The starting design was a helical minibinder of 72 residues, modelled against a YdhG-like domain-containing protein from Aliikangiella coralliicola.

The target's sequence was: MSGSTKIDEFLEDIQFQSSEKFEILKSVRKIFNDVNPQLDEEIKYGGLVFNLSNTLTGGVFVYAQHISIEFSFGAELADPDKILEGKGKKRRHIKIRQIQDIQEKKVKGFVASAMNEHKE

The binder began as: MELTEDEEIELALEILREQRRKARKAIQRVGENSPLGKILMAIFKFLMSEYNDLKEEYYDPDSEEEWDEVEQ

Folding the sequences together gives this model.
Amino acid sequence: MSGSTKIDEFLEDIQFQSSEKFEILKSVRKIFNDVNPQLDEEIKYGGLVFNLSNTLTGGVFVYAQHISIEFSFGAELADPDKILEGKGKKRRHIKIRQIQDIQEKKVKGFVASAMNEHKE
Amino acid sequence: MELTEDEEIELALEILREQRRKARKAIQRVGENSPLGKILMAIFKFLMSEYNDLKEEYYDPDSEEEWDEVEQ
């Protein structure tokens, strides 16, 4: 028996609603897990979140017009091109509206910075 | 003992997920283009919208608020 049934059912709802959003969600999820296989996944705050050592560090949240990739400590990430959005003390996000945005907004680099800083 | 606001919101999100899953499975059984399937599809879309609205209201990514578990 693999994975959380709750996560699988969440993904099935998104796939049923929008194949494009499902592909974006699946791609971003793979980026997080490839960067740090020690992440623990759960459904919380209405999205798929990634815990590192019991600390919610990132997440993927599906909305009507976009998907938001959240970084709990996004304010600490290097962002010379000012891609990260958000008004929180620490929290930042990236809005993804199409699959091409993942590369164009450098999602893999931000995930690597966020998840590798606490690796080990 | 009473639930905290965060616990009430998480319970509401869980209930919405359960109901939309049930609607989806029913649509898949009866066919989305059937008369009953079209009604169920409207219900599914409503539940997805309410789920998104609840997230936007309490967990808005453009908010100045932080998630509770970021305190260490």
């Amino acid at each position: 028996m693999s994975g959380s049934t709750k996560i699988d059912e969440f993904l099935e709802d998104i796939q049923f609603q929008s194949s494009e959003k499902f592909e974006i969600l699946k791609s971003v999820r793979k980026i997080f897990n490839d960067v740090n296989p020690q992440l623990d996944e759960e459904i919380k705050y209405g999205g798929l979140v990634f815990n590192l050592s019991n600390t919610l560090t990132g997440g993927v949240f599906v909305y009507a017009q976009h998907i938001s990739i959240e970084f709990s400590f996004g304010a600490e990430l290097a962002d010379p091109d000012k891609i990260l959005e958000g008004k929180g003390k620490k929290r930042r996000h990236i809005k993804i509206r199409q699959i091409q945005d993942i590369q164009e907004k450098k999602v893999k680099g931000f995930v690597a910075s966020a998840m590798n800083e606490h690796k080990e | 003992m009473e639930l905290t606001e965060d616990e009430e919101i998480e319970l509401a999100l869980e209930i919405l997920r359960e109901q939309r899953r049930k609607a989806r499975k029913a649509i898949q059984r009866v066919g989305e283009n059937s008369p009953l399937g079209k009604i169920l599809m409207a219900i599914f879309k409503f539940l997805m919208s309410e789920y998104n609205d609840l997230k936007e209201e309490y967990y808005d990514p453009d908010s100045e608020e932080e998630w509770d578990e970021v305190e260490q």

Its first helix faced the target's acidic Glu9, Glu12 and Asp13. Its second ran from the target's Phe16 toward Tyr45 and Tyr63. A loop then followed the target's Lys87 through His93, leading into a short third helix. All structures and outcomes here came from computation, not from experiment. Each variant was made by changing the incumbent, the best binder so far, and was compared with it.

The first variant had serine in place of Pro61 and glutamate in place of Asp62, and predicted affinity declined. Glutamate kept the aspartate's contacts, including a salt bridge to the target's Lys95. Serine still touched the target's His93 but no longer its Tyr63, making the loss of proline's packing and rigidity the likelier cause.

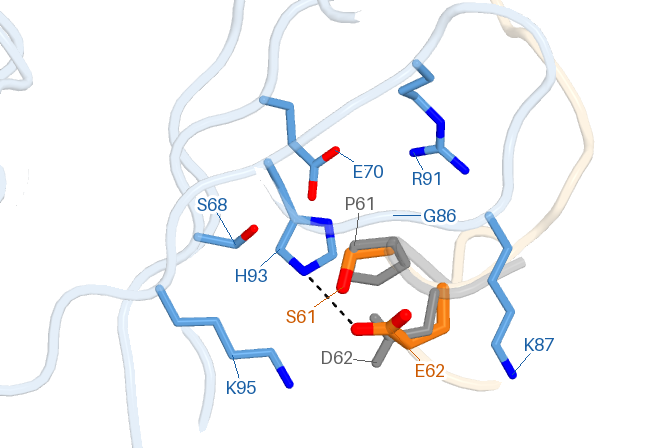
Serine replacing Pro61 and glutamate replacing Asp62 near the target's His93 and Lys95, with old side chains gray, new ones orange and target residues blue. Dashes in these pictures mark polar contacts in a single prediction; the text goes by what most predictions agree on, which may be fewer bonds.

Tyrosine in place of Arg24, with threonine in place of Met48, was flagged as probably far looser. Threonine still met the target's Gln17. Tyrosine lay against the target's Glu12 and Phe16 but, being neutral, could not reproduce arginine's salt bridges to Glu12 and Asp13. New bridges from the binder's Arg21 and Lys25 apparently did not compensate.

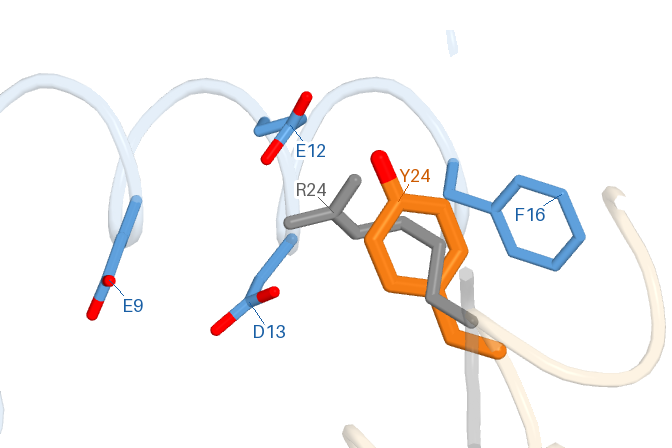
Tyrosine replacing Arg24 near the target's Glu12, Asp13 and Phe16.

With histidine in place of Met41, glutamine in place of Glu64 and leucine in place of Glu66, binding was expected to weaken greatly. No reliable complex emerged, leaving only the old contacts to reason from. The binder's Glu66 had hydrogen-bonded to the backbone of the target's Lys89, Lys90 and Arg91, which leucine's side chain cannot do, though the other changes may also have mattered.

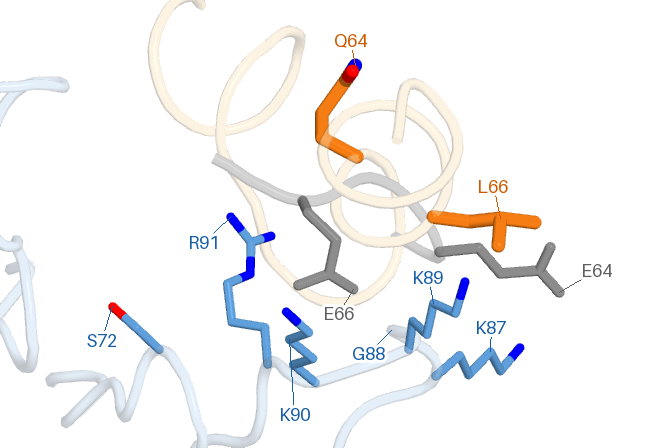
Leucine replacing Glu66 and glutamine replacing Glu64, overlaid on the incumbent's pose beside the target's Lys87 through Arg91.

For asparagine in place of Arg17 and tyrosine in place of Trp67, the call was that predicted binding went sharply down. The variant's position was uncertain. The binder's Arg17 had touched the target's Ile43, while Trp67 had nestled among the target's Tyr45, Leu56, Phe61 and Arg91, a site that a smaller ring might fill poorly.

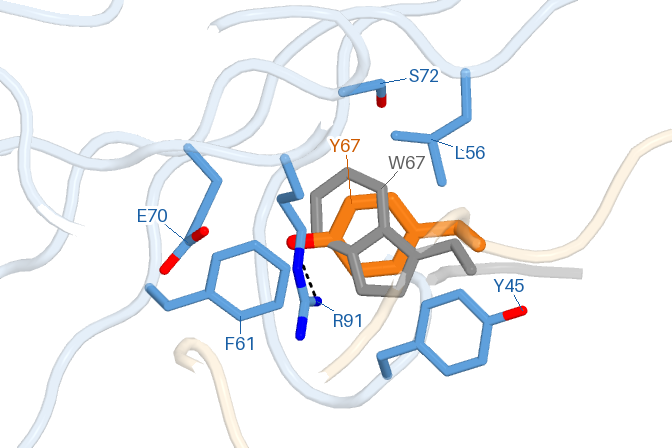
Tyrosine replacing Trp67 among the target's Tyr45, Leu56, Phe61 and Arg91.

Isoleucine in place of Arg24 and aspartate in place of Glu64 brought a steep decline in modelled affinity. Aspartate stayed against the target's Lys87. Isoleucine touched the target's Asp13 and Phe16 but formed no salt bridges. Other binder arginines gained some, which suggested that charge nearby was a poor substitute for charge at position 24.

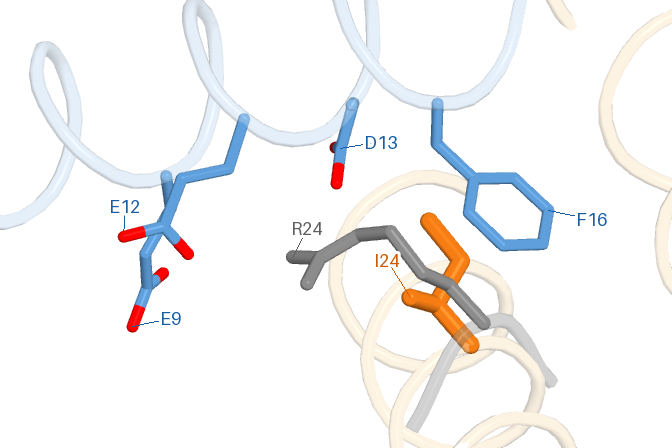
Isoleucine replacing Arg24 near the target's Glu12, Asp13 and Phe16.

Next came isoleucine in place of Tyr59, histidine in place of Pro61 and leucine in place of Glu69, predicted to be much looser. The binder could not be placed with confidence. Its Glu69 had lacked a steady partner, so suspicion fell on Tyr59 and Pro61, whose rings had rested on the target's Tyr45 and Tyr63, respectively.

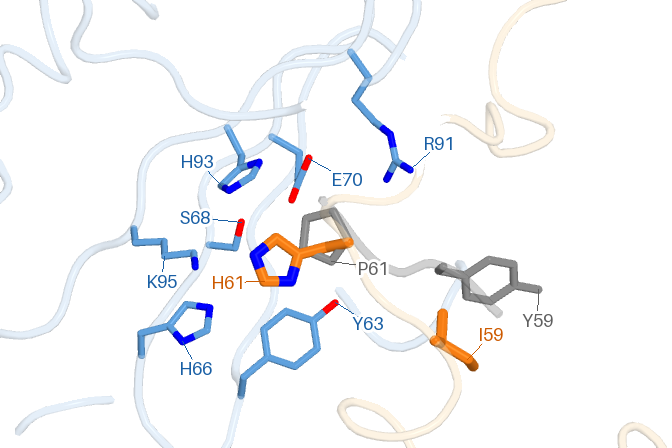
Histidine replacing Pro61 and isoleucine replacing Tyr59 near the target's Tyr63, Arg91 and His93.

When the binder took glutamate in place of Arg21, alanine in place of Arg24 and threonine in place of Val70, computed binding weakened severely. There was no dependable structure to inspect. Both arginines had paired with acids on the target's helix, and removing them while adding a carboxylate plausibly traded attraction for repulsion.

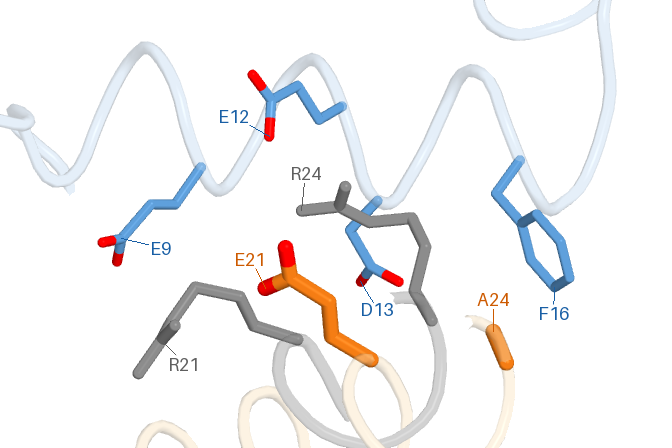
Alanine replacing Arg24 and glutamate replacing Arg21 near the target's Glu9, Glu12 and Asp13.

The call for leucine in place of Arg20 and aspartate in place of Phe44 was a large predicted drop, with no clear binding mode. Leucine could not retain the salt bridge to the target's Asp13, and aspartate put a charge where an aromatic ring had met the target's Phe16. Either could have been costly.

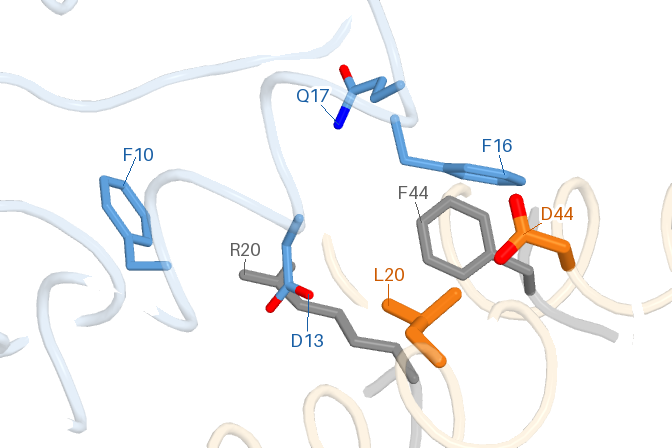
Aspartate replacing Phe44 and leucine replacing Arg20 near the target's Asp13 and Phe16.

With glutamine in place of Glu32 and leucine in place of Asp60, predicted affinity fell far below the incumbent's, and the complex was ill defined. The old contacts explained little: the binder's Glu32 had only grazed the target's Phe16, and Asp60 had bonded to the target's Arg91 through backbone atoms that leucine also has.

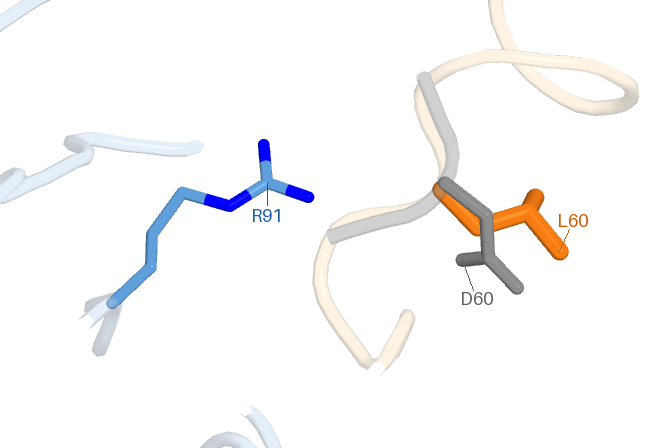
Leucine replacing Asp60 beside the target's Arg91.

Tryptophan in place of Met41, with aspartate in place of Lys55, was flagged as probably looser. Tryptophan kept contact with the target's Phe16. Aspartate remained against the target's Gly46 and Tyr63, without lysine's hydrogen bond to the Val62 backbone. A short acid may have been hard to accommodate there, though the bulkier tryptophan could have shared the blame.

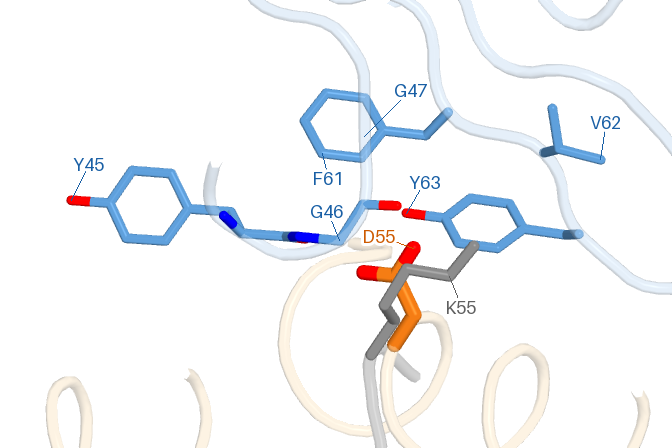
Aspartate replacing Lys55 near the target's Gly46, Val62 and Tyr63.

With serine in place of Asp60 and isoleucine in place of Ser63, binding was expected to stay about the same. Serine preserved the backbone bond to the target's Arg91, and isoleucine only brushed the target. One backbone bond was gained elsewhere and another lost. Position 60 apparently did not require an acid, but neither change was kept.

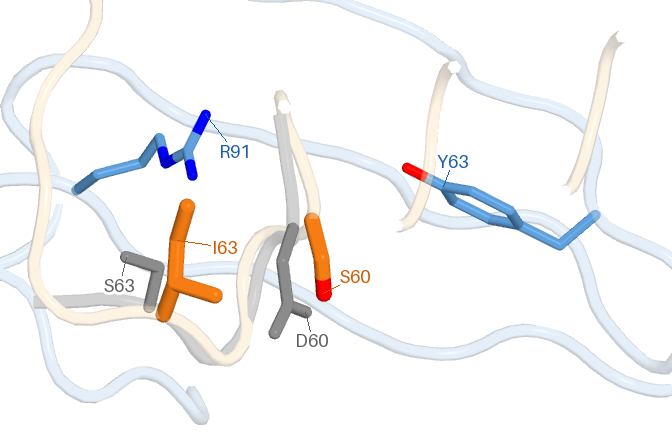
Isoleucine replacing Ser63 and serine replacing Asp60 near the target's Tyr63 and Arg91.

For tyrosine in place of Arg21, lysine in place of Pro61 and asparagine in place of Glu69, predicted binding was far down. No trustworthy arrangement was found. Exchanging a compact proline for a flexible, positive residue near the target's Arg91 and His93 might have unsettled the binder's loop, but that change was not isolated.

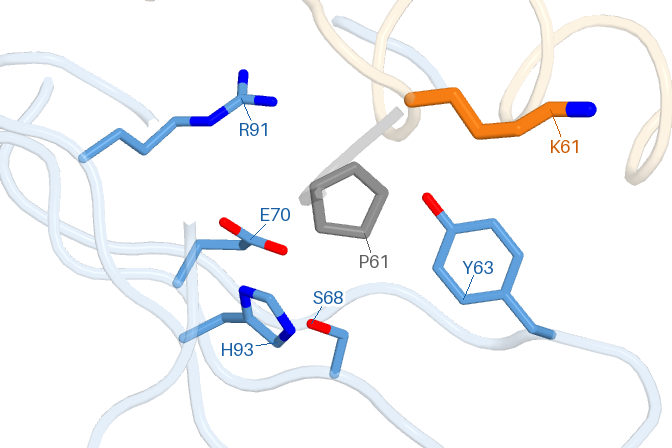
Lysine replacing Pro61, overlaid on the incumbent's pose near the target's Tyr63, Arg91 and His93.

Threonine in place of Leu13 and lysine in place of Arg20 gave a large decline in computed affinity and left the binder's placement in doubt. Threonine offered less hydrophobic surface to the target's Tyr45. Lysine kept the charge that had paired with the target's Asp13, but perhaps lacked the necessary reach or hydrogen-bonding geometry.

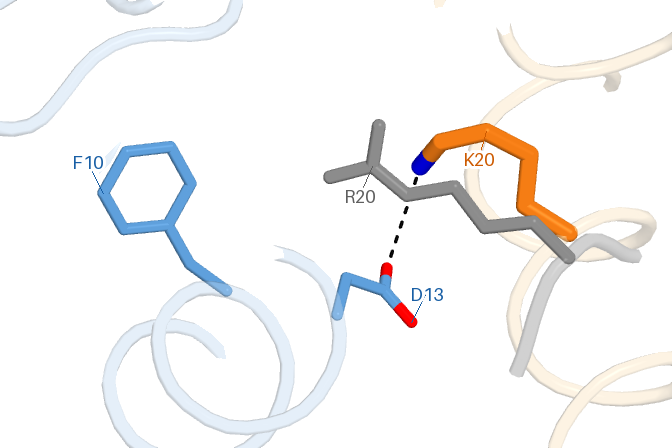
Lysine replacing Arg20 near the target's Phe10 and Asp13.

A variant with glutamate in place of Arg24 and isoleucine in place of Glu66 was predicted to be far looser, and it found no convincing fit. Both changes looked chemically mismatched: one set an acid opposite the target's Glu12 and Asp13, and the other removed the carboxylate that had held the target's loop backbone.

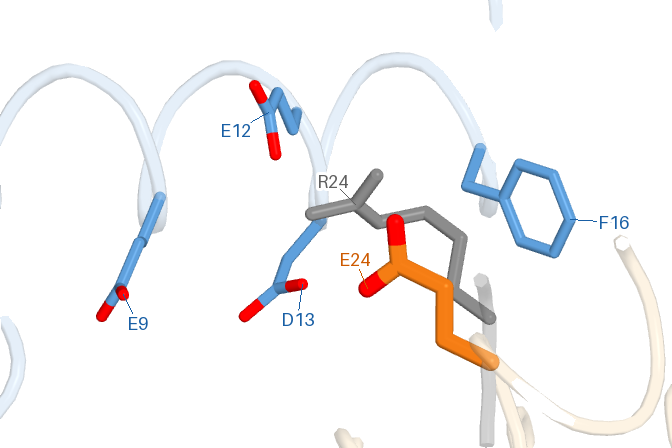
Glutamate replacing Arg24 near the target's Glu12, Asp13 and Phe16.

Once histidine was introduced in place of Glu56 and glutamine in place of Tyr59, modelled binding weakened greatly, and the new contacts could not be read reliably. The binder's Glu56 had hardly touched the target, so losing the aromatic contact between Tyr59 and the target's Tyr45 seemed the more natural explanation.

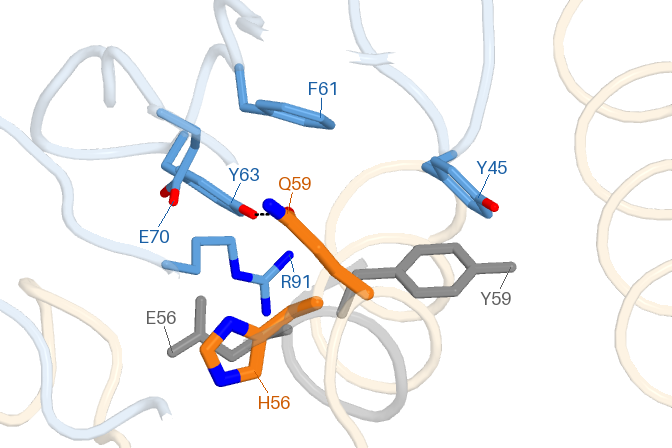
Glutamine replacing Tyr59 and histidine replacing Glu56 near the target's Tyr45 and Tyr63.

The call for alanine in place of Leu13, tyrosine in place of Phe44 and tryptophan in place of Glu56 was a steep fall in predicted binding. Tyrosine added hydrogen bonds to the target's Asp13 and Gln17, and tryptophan reached its Tyr63. However, alanine lost contact with the target's Tyr45, and the binder's Glu10 lost its bond to that residue's backbone. Such losses may have outweighed the additions.

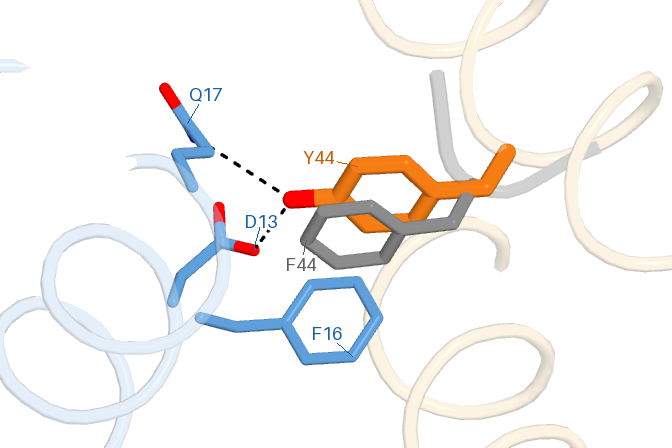
Tyrosine replacing Phe44 near the target's Asp13, Phe16 and Gln17.

Serine in place of Arg21, glutamine in place of Asn52 and glutamate in place of Asp62 improved predicted affinity. Glutamine, one carbon longer than asparagine, stayed on the target's Tyr63 and hydrogen-bonded to its Ala64 backbone. Glutamate retained the bonds to the target's His93 and Lys95, while serine gave up an apparently dispensable salt bridge to the target's Glu9. No single change could claim the credit, and all three passed into the new incumbent.

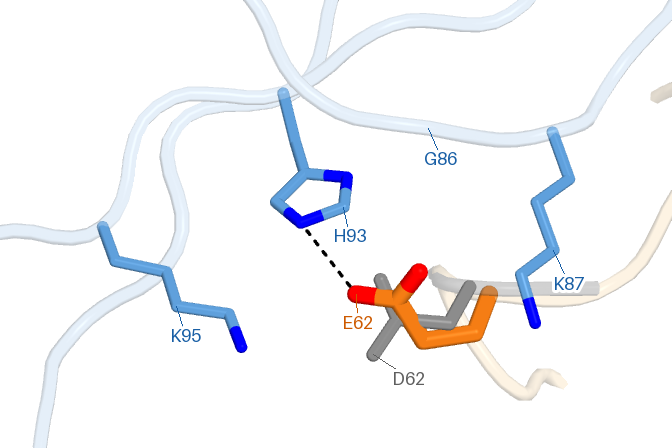
Glutamate replacing Asp62 near the target's His93 and Lys95.

On that background, glutamine in place of Glu10 and phenylalanine in place of Glu65 were flagged as probably tighter. Glutamine kept the bond to the backbone of the target's Tyr45 and now packed against that residue too. Phenylalanine simply retained a backbone bond to the target's Arg91. Elsewhere, the binder's Arg17 gained a salt bridge to the target's Glu9. The added packing and pairing may have helped, and both changes were carried forward.

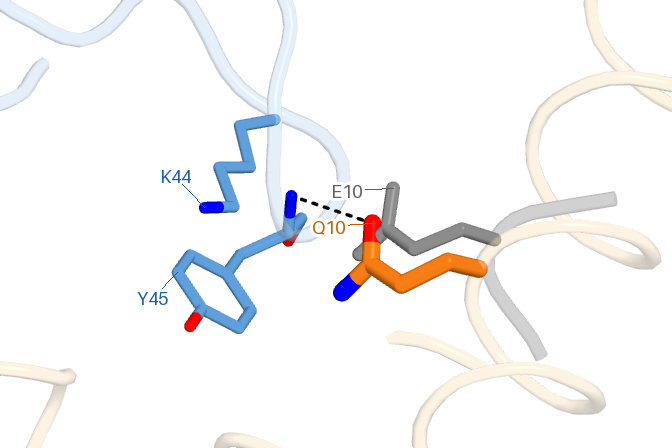
Glutamine replacing Glu10 beside the target's Lys44 and Tyr45.

With isoleucine in place of Lys55 and aspartate in place of Glu66, binding was expected to improve. Isoleucine lay against the target's Gly46 and Tyr63 with no bond to Val62, suggesting that this missing bond had not been the earlier aspartate's problem at position 55. The shorter acid at 66 preserved the bonds to the target's loop backbone. Beside it, the binder's Trp67 gained a hydrogen bond to the target's Glu70, and Asp68 a salt bridge to the target's Lys90, although the binder's Gln52 let go of the target's Ala64. Either change could have driven the gain, and both were kept.

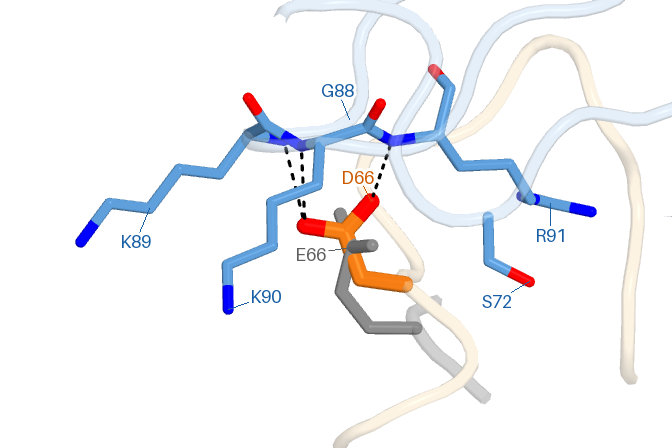
Aspartate replacing Glu66 beside the target's Gly88 through Arg91.

That variant was the best overall, predicted to bind far better than the starting design. It carried Gln10, Ser21, Gln52, Ile55, Glu62, Phe65 and Asp66.

Its sequence was: MELTEDEEIQLALEILREQRSKARKAIQRVGENSPLGKILMAIFKFLMSEYQDLIEEYYDPESEFDWDEVEQ

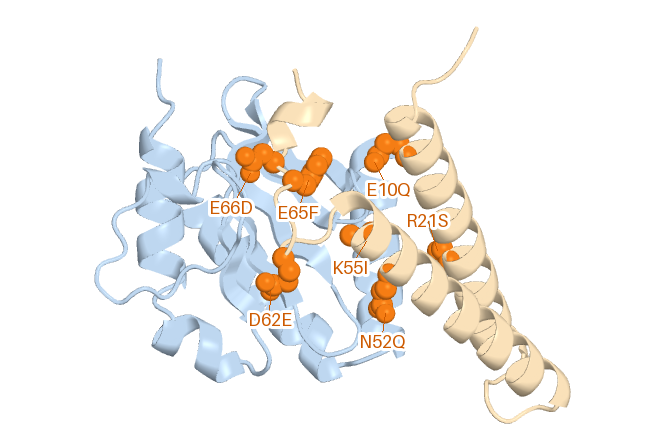
The final complex, with the target pale blue, the binder pale orange and side chains that differ from the start as orange spheres.

So what did this target want? Because changes always came in groups, the lessons remained inferences. Opposite the target's acidic helix, the predictions favored arginine at binder positions 20 and especially 24, while position 21 could do without it. Around the target's Phe16, the best design retained hydrophobic Ile27, Met41 and Phe44. Along the target's Tyr45, Gly46 and Tyr63, the predictions favored uncharged packing from the binder's Gln10, Leu13, Tyr51, Gln52, Ile55, Tyr59 and Pro61.

At the target's basic loop, they favored an acid at binder position 66 to accept backbone hydrogen bonds, followed by a large aromatic, Trp67. Either acid at position 62 could pair with the target's Lys95. The predictions argued against neutralizing or reversing the binder's charge at 24, putting acids at 44 or 55, making 66 hydrophobic, shrinking Leu13 or Trp67, and replacing Tyr59 or Pro61. The designs they preferred kept those anchors and adjusted side-chain length and charge around them.